# Supplementary Note: Side-chain substitutions in a nanobody against a PaaI family thioesterase

## The starting interface

The target is a PaaI family thioesterase from Burkholderiales; the sequence shown may be one domain of it.

Target sequence: MSDERLAQYQRIFRAAPFVADLGAELTEVGAGLCHSRLRIEPRHLQHSGVVHAGVITTLADHSAGGAAQTLVPEGHMTVTAELKLSLLRGAKGQVLRCEARVIKPGRQLMFTEADVFCDADGASQLVARLSATMAVVKI

The binder is a nanobody of 113 residues, numbered sequentially along the chain rather than by an antibody scheme.

Starting binder sequence: QVQLQESGGGLVQAGGSLRLSCAASGNSISNDAMGWYRQAPGKEREFVAAISYKDLTDYADSVKGRFTISRDNAKNTVYLQMNSLKPEDTAVYYCASLGYDYWGQGTQVTVSS

Predicted complex (target, then binder):
């Protein structure tokens, strides 16, 4: 994928003001695939020093929606109907990375999964897993 | 309503190449995401490759770098170029319209060592 094409999808990814305010960035997009990252900053942390679950949820949900959006026909969009996030361990480090994909595409519903990793000092750990159902709606 | 017909399957030696075609009729697929799936005997159908209506692509890890999905909207056709074939690629290959859940009948690919 060219840098110009990725920049175009980056603008779309960050068009949601909440996503842009968190500092989430698109890193890869493909058919049914959306990967992203977020540089961890103090405003993302809860009192204990780990990343707040809301930040992780937002990154994973937006990335899963982005993955589903790549597979909808022209003139359609996706909205989240349901999501479940399993928080597997506390996230403490420098970067969150999310890898989202569509596991089952469909005309009305798309089923997605996303894994969230926390990178710290050259090591990477799975910190959360999301499953989500996206509804396909006509614009 | 779209009808999908795969062709181009067959017997090929390991290391060889094969190009599958998926011709669509009844409606245009130019605004649709399309994909290839495969099913080996005794296994569940698995994802191989997808192409969005804007030509974004994705591939299963097991085929990445060896297989290429493409489309020709003027011919209403989707292709799967399969290079460096391995015996584990042996399967029935299905073309699908992902947003509308239409499927072809499948074409057999057999890779011998």
């Amino acid at each position: 994928m060219s840098d110009e094409r990725l920049a175009q999808y980056q603008r779309i990814f960050r068009a949601a003001p909440f996503v842009a305010d968190l500092g989430a960035e698109l890193t890869e997009v493909g058919a049914g695939l959306c990967h992203s990252r977020l540089r961890i900053e103090p405003r993302h942390l809860q009192h204990s020093g780990v990343v707040h679950a809301g930040v992780i949820t937002t990154l994973a949900d937006h990335s899963a929606g982005g993955a589903a959006q790549t597979l909808v026909p022209e003139g359609h969009m996706t909205v989240t109907a349901e999501l479940k996030l399993s928080l597997l361990r506390g996230a403490k480090g420098q970067v969150l990375r999310c890898e989202a994909r569509v596991i089952k595409p469909g005309r009305q519903l798309m089923f997605t999964e996303a894994d969230v990793f926390c990178d710290a000092d050259g090591a990477s750990q799975l910190v959360a897993r999301l499953s989500a159902t996206m509804a396909v709606v006509k614009i | 309503q779209v009808q999908l017909q795969e062709s181009g399957g067959g017997l090929v030696q390991a290391g060889g190449s094969l190009r599958l075609s998926c011709a669509a009729s009844g409606n245009s697929i130019s605004n649709d995401a399309m994909g290839w799936y495969r099913q080996a005997p005794g296994k569940e159908r698995e994802f191989v490759a997808a192409i969005s209506y804007k030509d974004l692509t994705d591939y299963a890890d097991s085929v990445k770098g060896r297989f290429t999905i493409s489309r020709d909207n003027a011919k209403n056709t989707v292709y799967l170029q399969m290079n460096s074939l391995k015996p584990e690629d042996t399967a029935v290959y299905y073309c699908a319209s992902l947003g509308y859940d239409y499927w072809g009948q499948g074409t057999q690919v057999t890779v011998s060592s």

Both the complexes and the binding outcomes below are computed, not measured.

In the starting model, all three binder loops touch the target. In CDR1, Asn31 pairs backbone to backbone with target Glu74 and rests against it, while Ala33 sits on target Leu71. In CDR2, Tyr53 covers Pro73 and Glu74, the backbone of Lys54 hydrogen-bonds to Arg5, and Leu56 lies among Tyr9, Val29, Gly30 and Thr70. Thr57 makes a backbone pair with Ala31, and Asp58 packs against Ala31 and Leu33. In CDR3, Leu98 meets Pro105, Gly99 pairs with the Arg107 backbone, Tyr100 covers Pro73 and Arg107, and Tyr102 hydrogen-bonds to Arg107.

Each variant below is built on the template, meaning the best design so far, and is compared with it.

## CDR2 along the Ala31 strand

Our calculations indicate that Asp58Pro strongly disfavors complex formation with the target. In the template, Asp58 packs on target Ala31 and Leu33. The model finds no reliable placement for Pro58, so its new contacts cannot be read. Proline's rigid backbone may suit this stretch of the loop poorly. The template is unchanged.

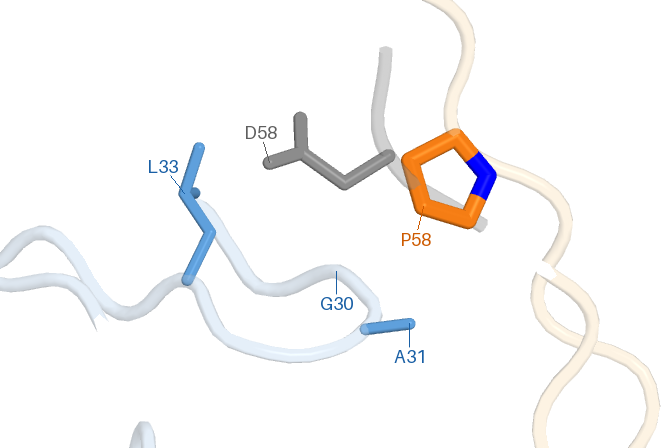
Asp58Pro near target Gly30, Ala31 and Leu33, with the old side chain in gray, the new one in orange and the target's residues in blue. Here and below, any dashes link polar atoms that lie close in one sampled model; the description keeps to bonds found in a majority of the models.

Following Ala50Met + Ile51Trp + Tyr102Trp, the binder–target complex shows severely impaired predicted binding. Ala50 and Ile51 only graze target Ala31 in the template, and Tyr102 hydrogen-bonds to Arg107. None of the three replacements is placed with confidence. The added bulk may be hard to accommodate, but the substitutions cannot be separated. The template stays as it was.

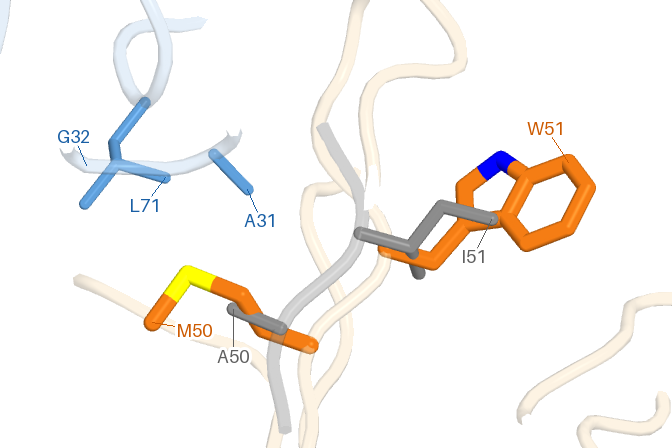
Ala50Met and Ile51Trp near target Ala31, Gly32 and Leu71.

Leu56Val, applied to this binder, yields what is predicted to be a much looser binder of the target. Leu56 packs on target Tyr9, Val29, Gly30 and Thr70, and the model gives Val56 no dependable position. Valine is also nonpolar but smaller, so it may fill this site less well. Leucine remains in the template.

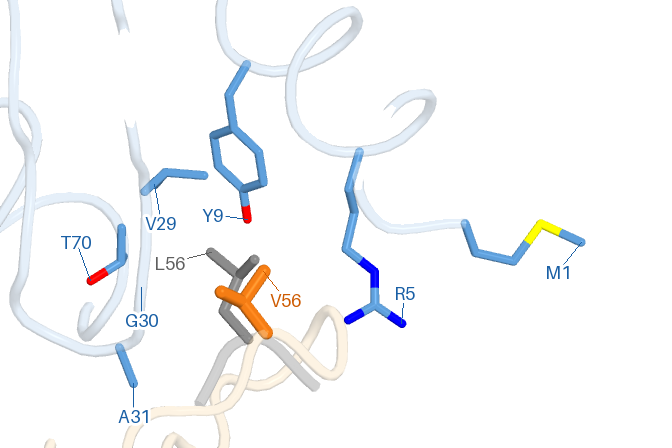
Leu56Val near target Tyr9, Val29, Gly30 and Thr70.

## The Glu74 contact and the Arg5–Tyr9 edge

Think of Asn31Ser + Tyr102Leu as a predicted upgrade to binding. Ser31 keeps the backbone pairing with target Glu74 but loses asparagine's packing on it. Leu102 has no lasting contact, so the hydrogen bond from Tyr102 to Arg107 disappears. The contacts show losses only and do not explain the gain, nor can it be assigned to either substitution. Both are carried forward.

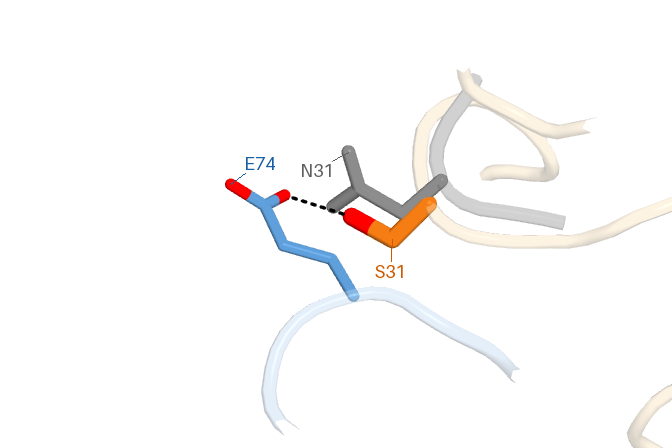
Asn31Ser near target Glu74.

The Lys54Thr mutation boosts predicted affinity for the target. The backbone of residue 54 keeps its hydrogen bond to target Arg5, and threonine adds one to Tyr9. This extra polar contact is a plausible reason for the gain, which belongs to a single substitution. Thr54 joins the template.

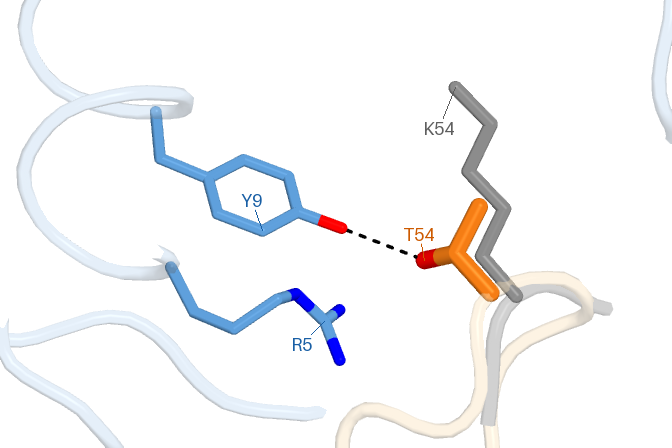
Lys54Thr near target Arg5 and Tyr9.

Thr54Asp + Leu56Ile appears to impair predicted binding to the target. Asp54 retains both hydrogen bonds and gains a salt bridge with target Arg5. Ile56 still packs on Tyr9, Gly30 and Thr70, but exchanges Val29 for Met1, and binder Tyr100 no longer packs on Pro73. The altered nonpolar packing may outweigh the added charge pairing, though the pair cannot be untangled. Neither substitution is kept.

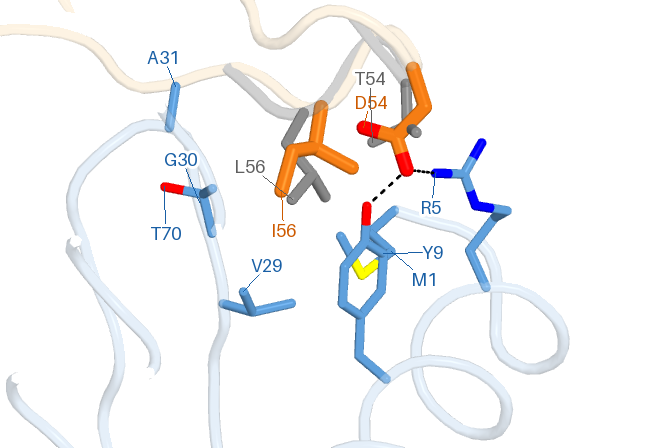
Thr54Asp and Leu56Ile near target Met1, Arg5, Tyr9 and Val29.

## CDR1 and CDR3 around Leu71 and Pro73

Our calculations indicate that Ala33Leu + Tyr100Phe strongly disfavors complex formation with the target. In the template, Ala33 packs on target Leu71 and Tyr100 on Pro73; neither replacement settles into a trustworthy position. Leucine's greater size may crowd the Leu71 contact, but the result belongs to the pair. The template is retained.

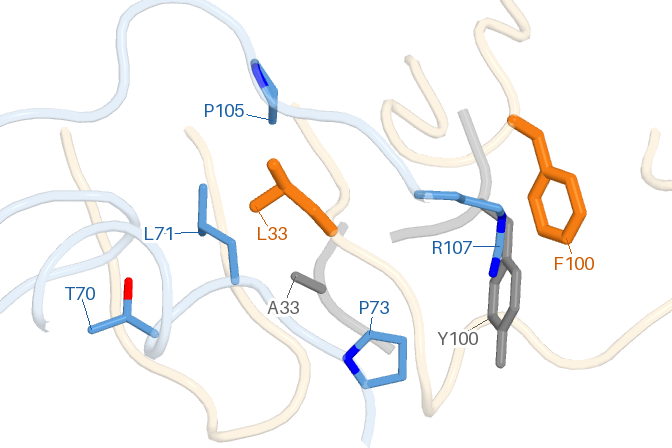
Ala33Leu and Tyr100Phe near target Leu71, Pro73 and Arg107.

Following Ser31Val + Ser52Asn + Gly99Arg, the binder–target complex shows severely impaired predicted binding. In the current template, Ser31 has a second hydrogen bond to target Glu74 besides the backbone pairing. Ser52 brushes Ala31 and Thr70, and Gly99 lies lightly against Leu71, Pro73, Gly106 and Arg107. All three new residues lack a confident placement. Arg99 would bring positive charge near Arg107, a possible but unisolated cost. The template does not change.

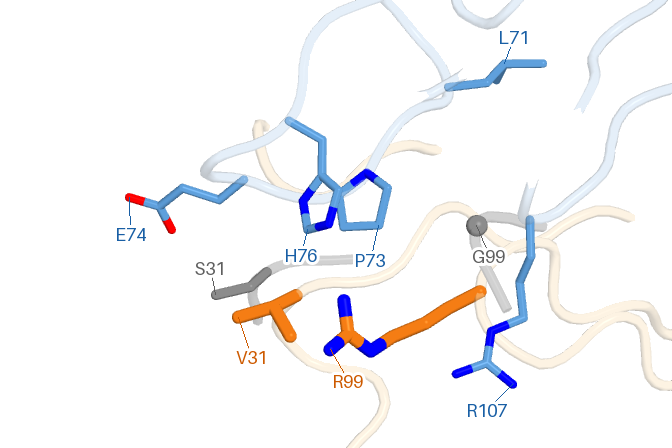
Ser31Val and Gly99Arg near target Leu71, Pro73, Glu74 and Arg107.

Tyr100Gly, applied to this binder, yields what is predicted to be a looser binder of the target. Tyr100 packs on target Pro73; Gly100 loses that contact and only skims Arg107. Here one substitution accounts for the result, and the missing aromatic side chain is its likely cause. Tyrosine stays.

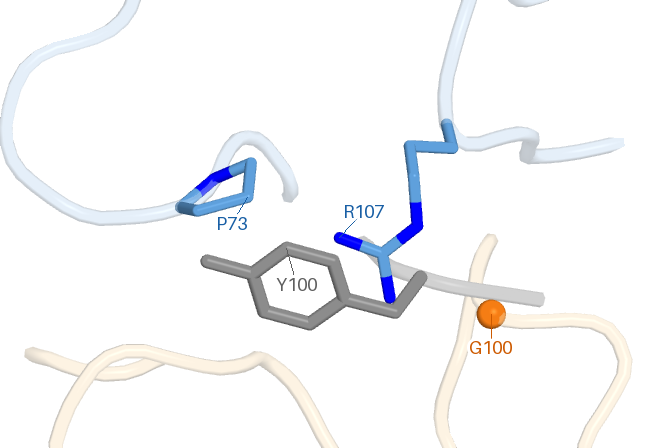
Tyr100Gly near target Pro73 and Arg107.

Think of Ser31Thr + Ala33Gly + Tyr100Arg as a predicted downgrade to binding. Thr31 keeps the backbone pairing with target Glu74 and packs on it, but loses serine's second hydrogen bond. Gly33 has only a trace of Ala33's contact with Leu71, and Arg100 gives up the packing on Pro73 for a faint touch of Arg107. Reduced nonpolar contact may contribute, though no single substitution can be blamed. None is adopted.

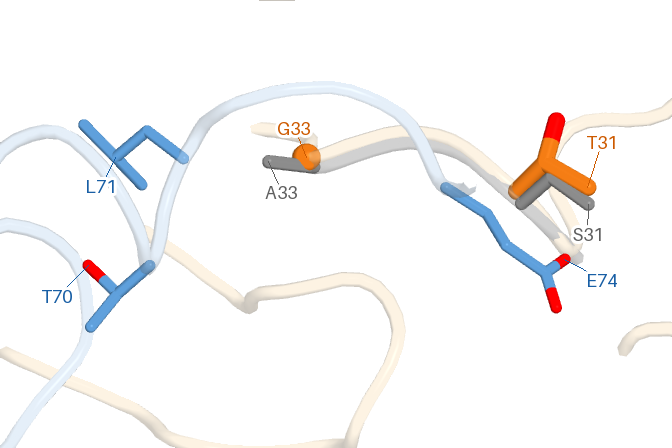
Ser31Thr and Ala33Gly near target Thr70, Leu71 and Glu74.

## Pro73, Glu74 and the Ala31 backbone

The Asp32Leu + Asp58Asn + Gly99Val mutation spares predicted affinity for the target, leaving it about the same. Leu32 now packs on target Pro73, which Asp32 scarcely reaches. The Asn58 side chain hydrogen-bonds to the Ala31 backbone while still packing there. Val99 packs on Pro73 and Gly106 and pairs with the Arg107 backbone. Why these added contacts bring no net gain is unclear from the model. The template is left alone.

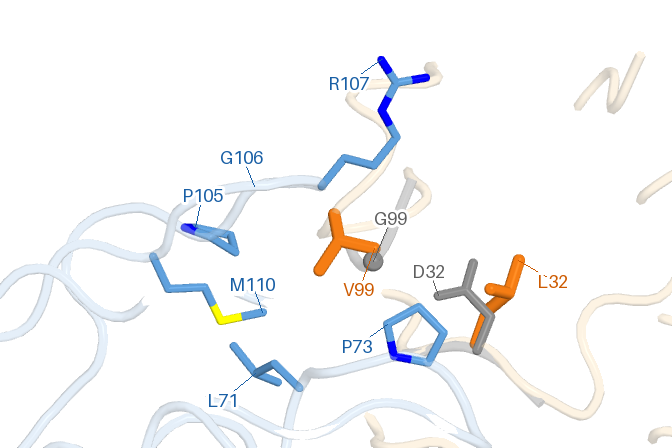
Asp32Leu and Gly99Val near target Leu71, Pro73, Gly106 and Arg107.

Ser31Ile appears to impair predicted binding to the target. The backbone pairing with target Glu74 survives, but the second hydrogen bond is replaced by packing on the same residue. A nonpolar side chain is probably a poor partner for charged Glu74. This is a single substitution, so the loss is its own. Serine remains.

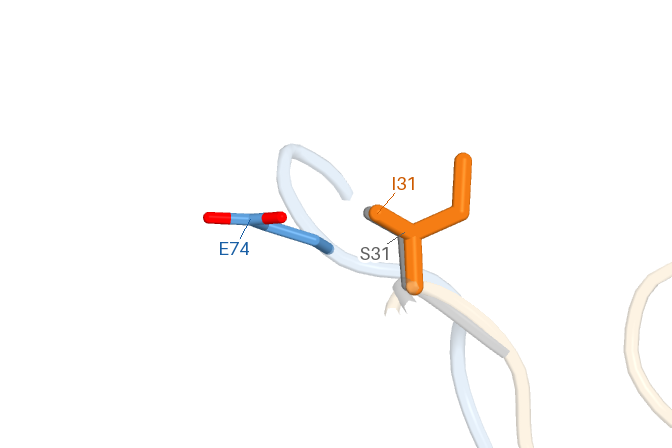
Ser31Ile near target Glu74.

Our calculations indicate that Ser31Asp + Asp58Asn + Leu98Ile favors complex formation with the target. Asp31 keeps only the backbone pairing with target Glu74. Asn58 hydrogen-bonds through its side chain to the Ala31 backbone and packs on Ala31 and Leu33, where Asp58 reaches only Ala31. Ile98 holds the same contacts with Leu71 and Pro105 as Leu98. The richer contacts of Asn58 may help, but the gain belongs to the trio. All three enter the template.

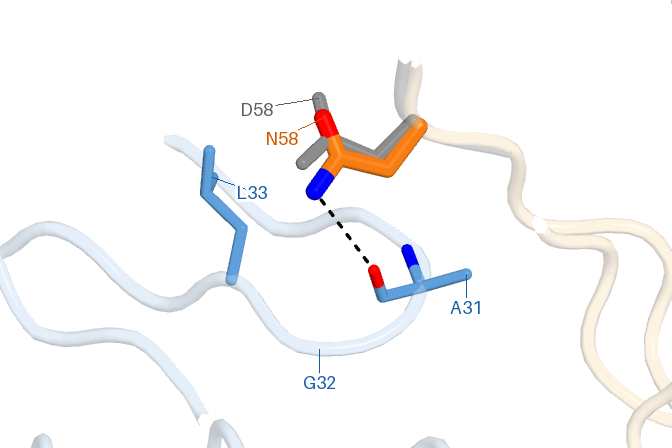
Asp58Asn near target Ala31, Gly32 and Leu33.

## The loop ends near Glu74, Leu71 and Pro105

Following Asp31Phe, the binder–target complex shows severely impaired predicted binding. Phe31 preserves the backbone pairing and packs on target Glu74, so the loss is not one of contact. A large nonpolar aromatic ring against a charged residue is a likely liability. Asp31 is kept.

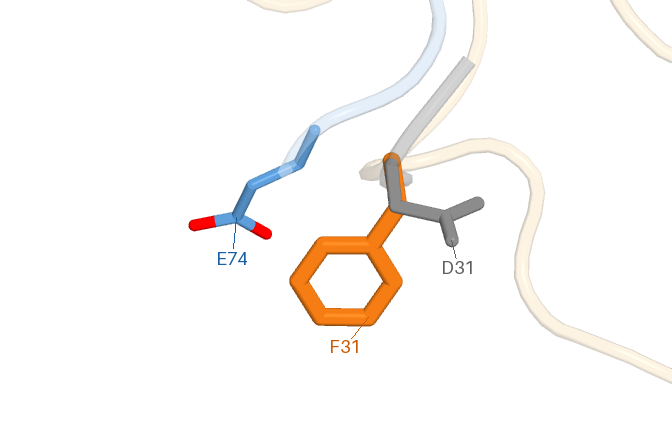
Asp31Phe near target Glu74.

Asp31Asn + Asp32Tyr + Ile98Leu, applied to this binder, yields what is predicted to be a looser binder of the target. Asn31 packs on target Glu74 and keeps its backbone pairing, and Tyr32 packs on Pro73. Elsewhere, Gly99 pairs with the Arg107 backbone and Tyr100 reaches Arg107. Leu98, however, merely brushes Leu71 and loses Pro105. That lost nonpolar contact may matter, but the three changes cannot be told apart. The template holds.

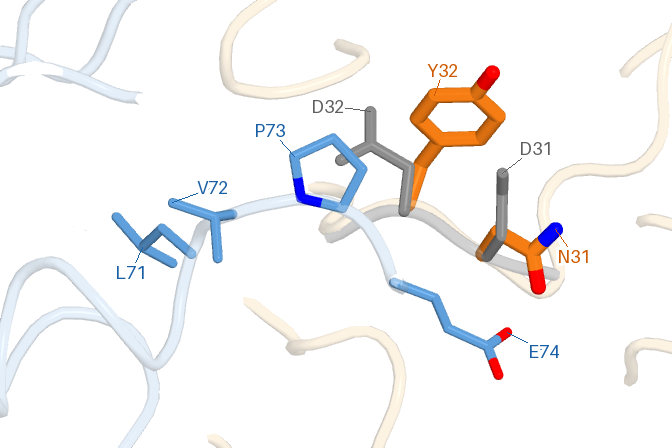
Asp31Asn and Asp32Tyr near target Leu71, Val72, Pro73 and Glu74.

Think of Ala50Glu + Ile98Tyr as a large predicted downgrade to binding. Glu50 packs on target Ala31 and Leu71, while Tyr98 keeps Leu71 and Pro105 and adds a backbone pairing with Arg107. Leu56 also gains Ala31, but Asn58 loses Leu33 and Tyr100 loses Pro73. Asp31 now packs on Glu74, with like charges close together. Placing charged Glu50 on nonpolar residues may be costly, though the pair is not separable. Neither substitution is carried forward.

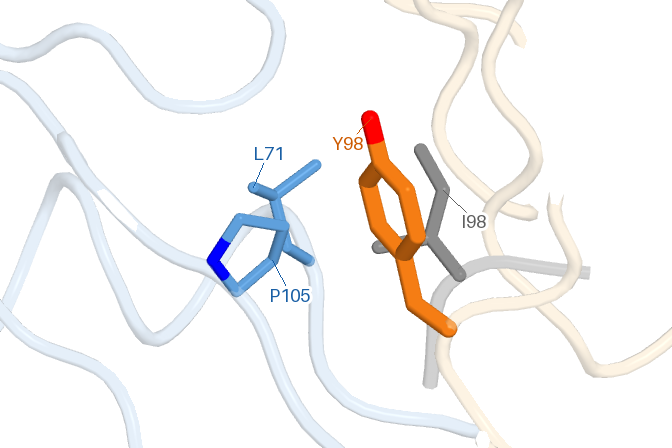
Ile98Tyr near target Leu71 and Pro105.

## The final design

The best design carries Asn31Asp, Lys54Thr, Asp58Asn, Leu98Ile and Tyr102Leu relative to the start. It is predicted to bind far better than the starting design, and its modeled interface is confident.

Final binder sequence: QVQLQESGGGLVQAGGSLRLSCAASGNSISDDAMGWYRQAPGKEREFVAAISYTDLTNYADSVKGRFTISRDNAKNTVYLQMNSLKPEDTAVYYCASIGYDLWGQGTQVTVSS

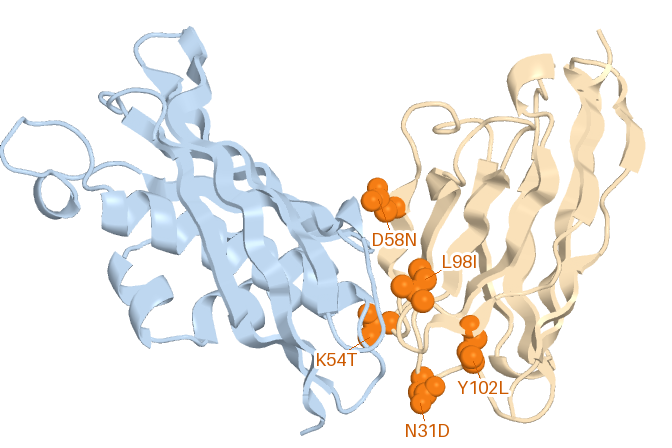
The whole final complex, with the target in pale blue, the binder in pale orange and the side chains that differ from the start as orange spheres.

## What this target wants from a binder

The predictions favor a nonpolar core with polar contacts around it. Leucine at binder position 56 is the best supported core residue: valine alone is much worse, and isoleucine does poorly alongside Thr54Asp. Tyr100 supplies aromatic packing on target Pro73; glycine alone weakens predicted binding, and phenylalanine and arginine appear only in losing combinations. Alanine at 33 suits Leu71, with larger and smaller replacements tested only in company. Leucine and isoleucine both serve at 98, and the choice between them is not isolated.

Around this core, Thr54 is a clear single gain, touching Arg5 and Tyr9. Position 58 favors a side chain that can both pack on Ala31 and hydrogen-bond to its backbone, as asparagine does, and proline is best avoided. Beside Glu74, position 31 favors small polar or acidic residues over isoleucine or phenylalanine, even though both keep the backbone pairing. Why aspartate is tolerated so near a like charge remains unexplained.

More contacts do not guarantee stronger predicted binding. Bulk or charge at position 50, and arginine at 99, deserve caution, although their individual effects are untested.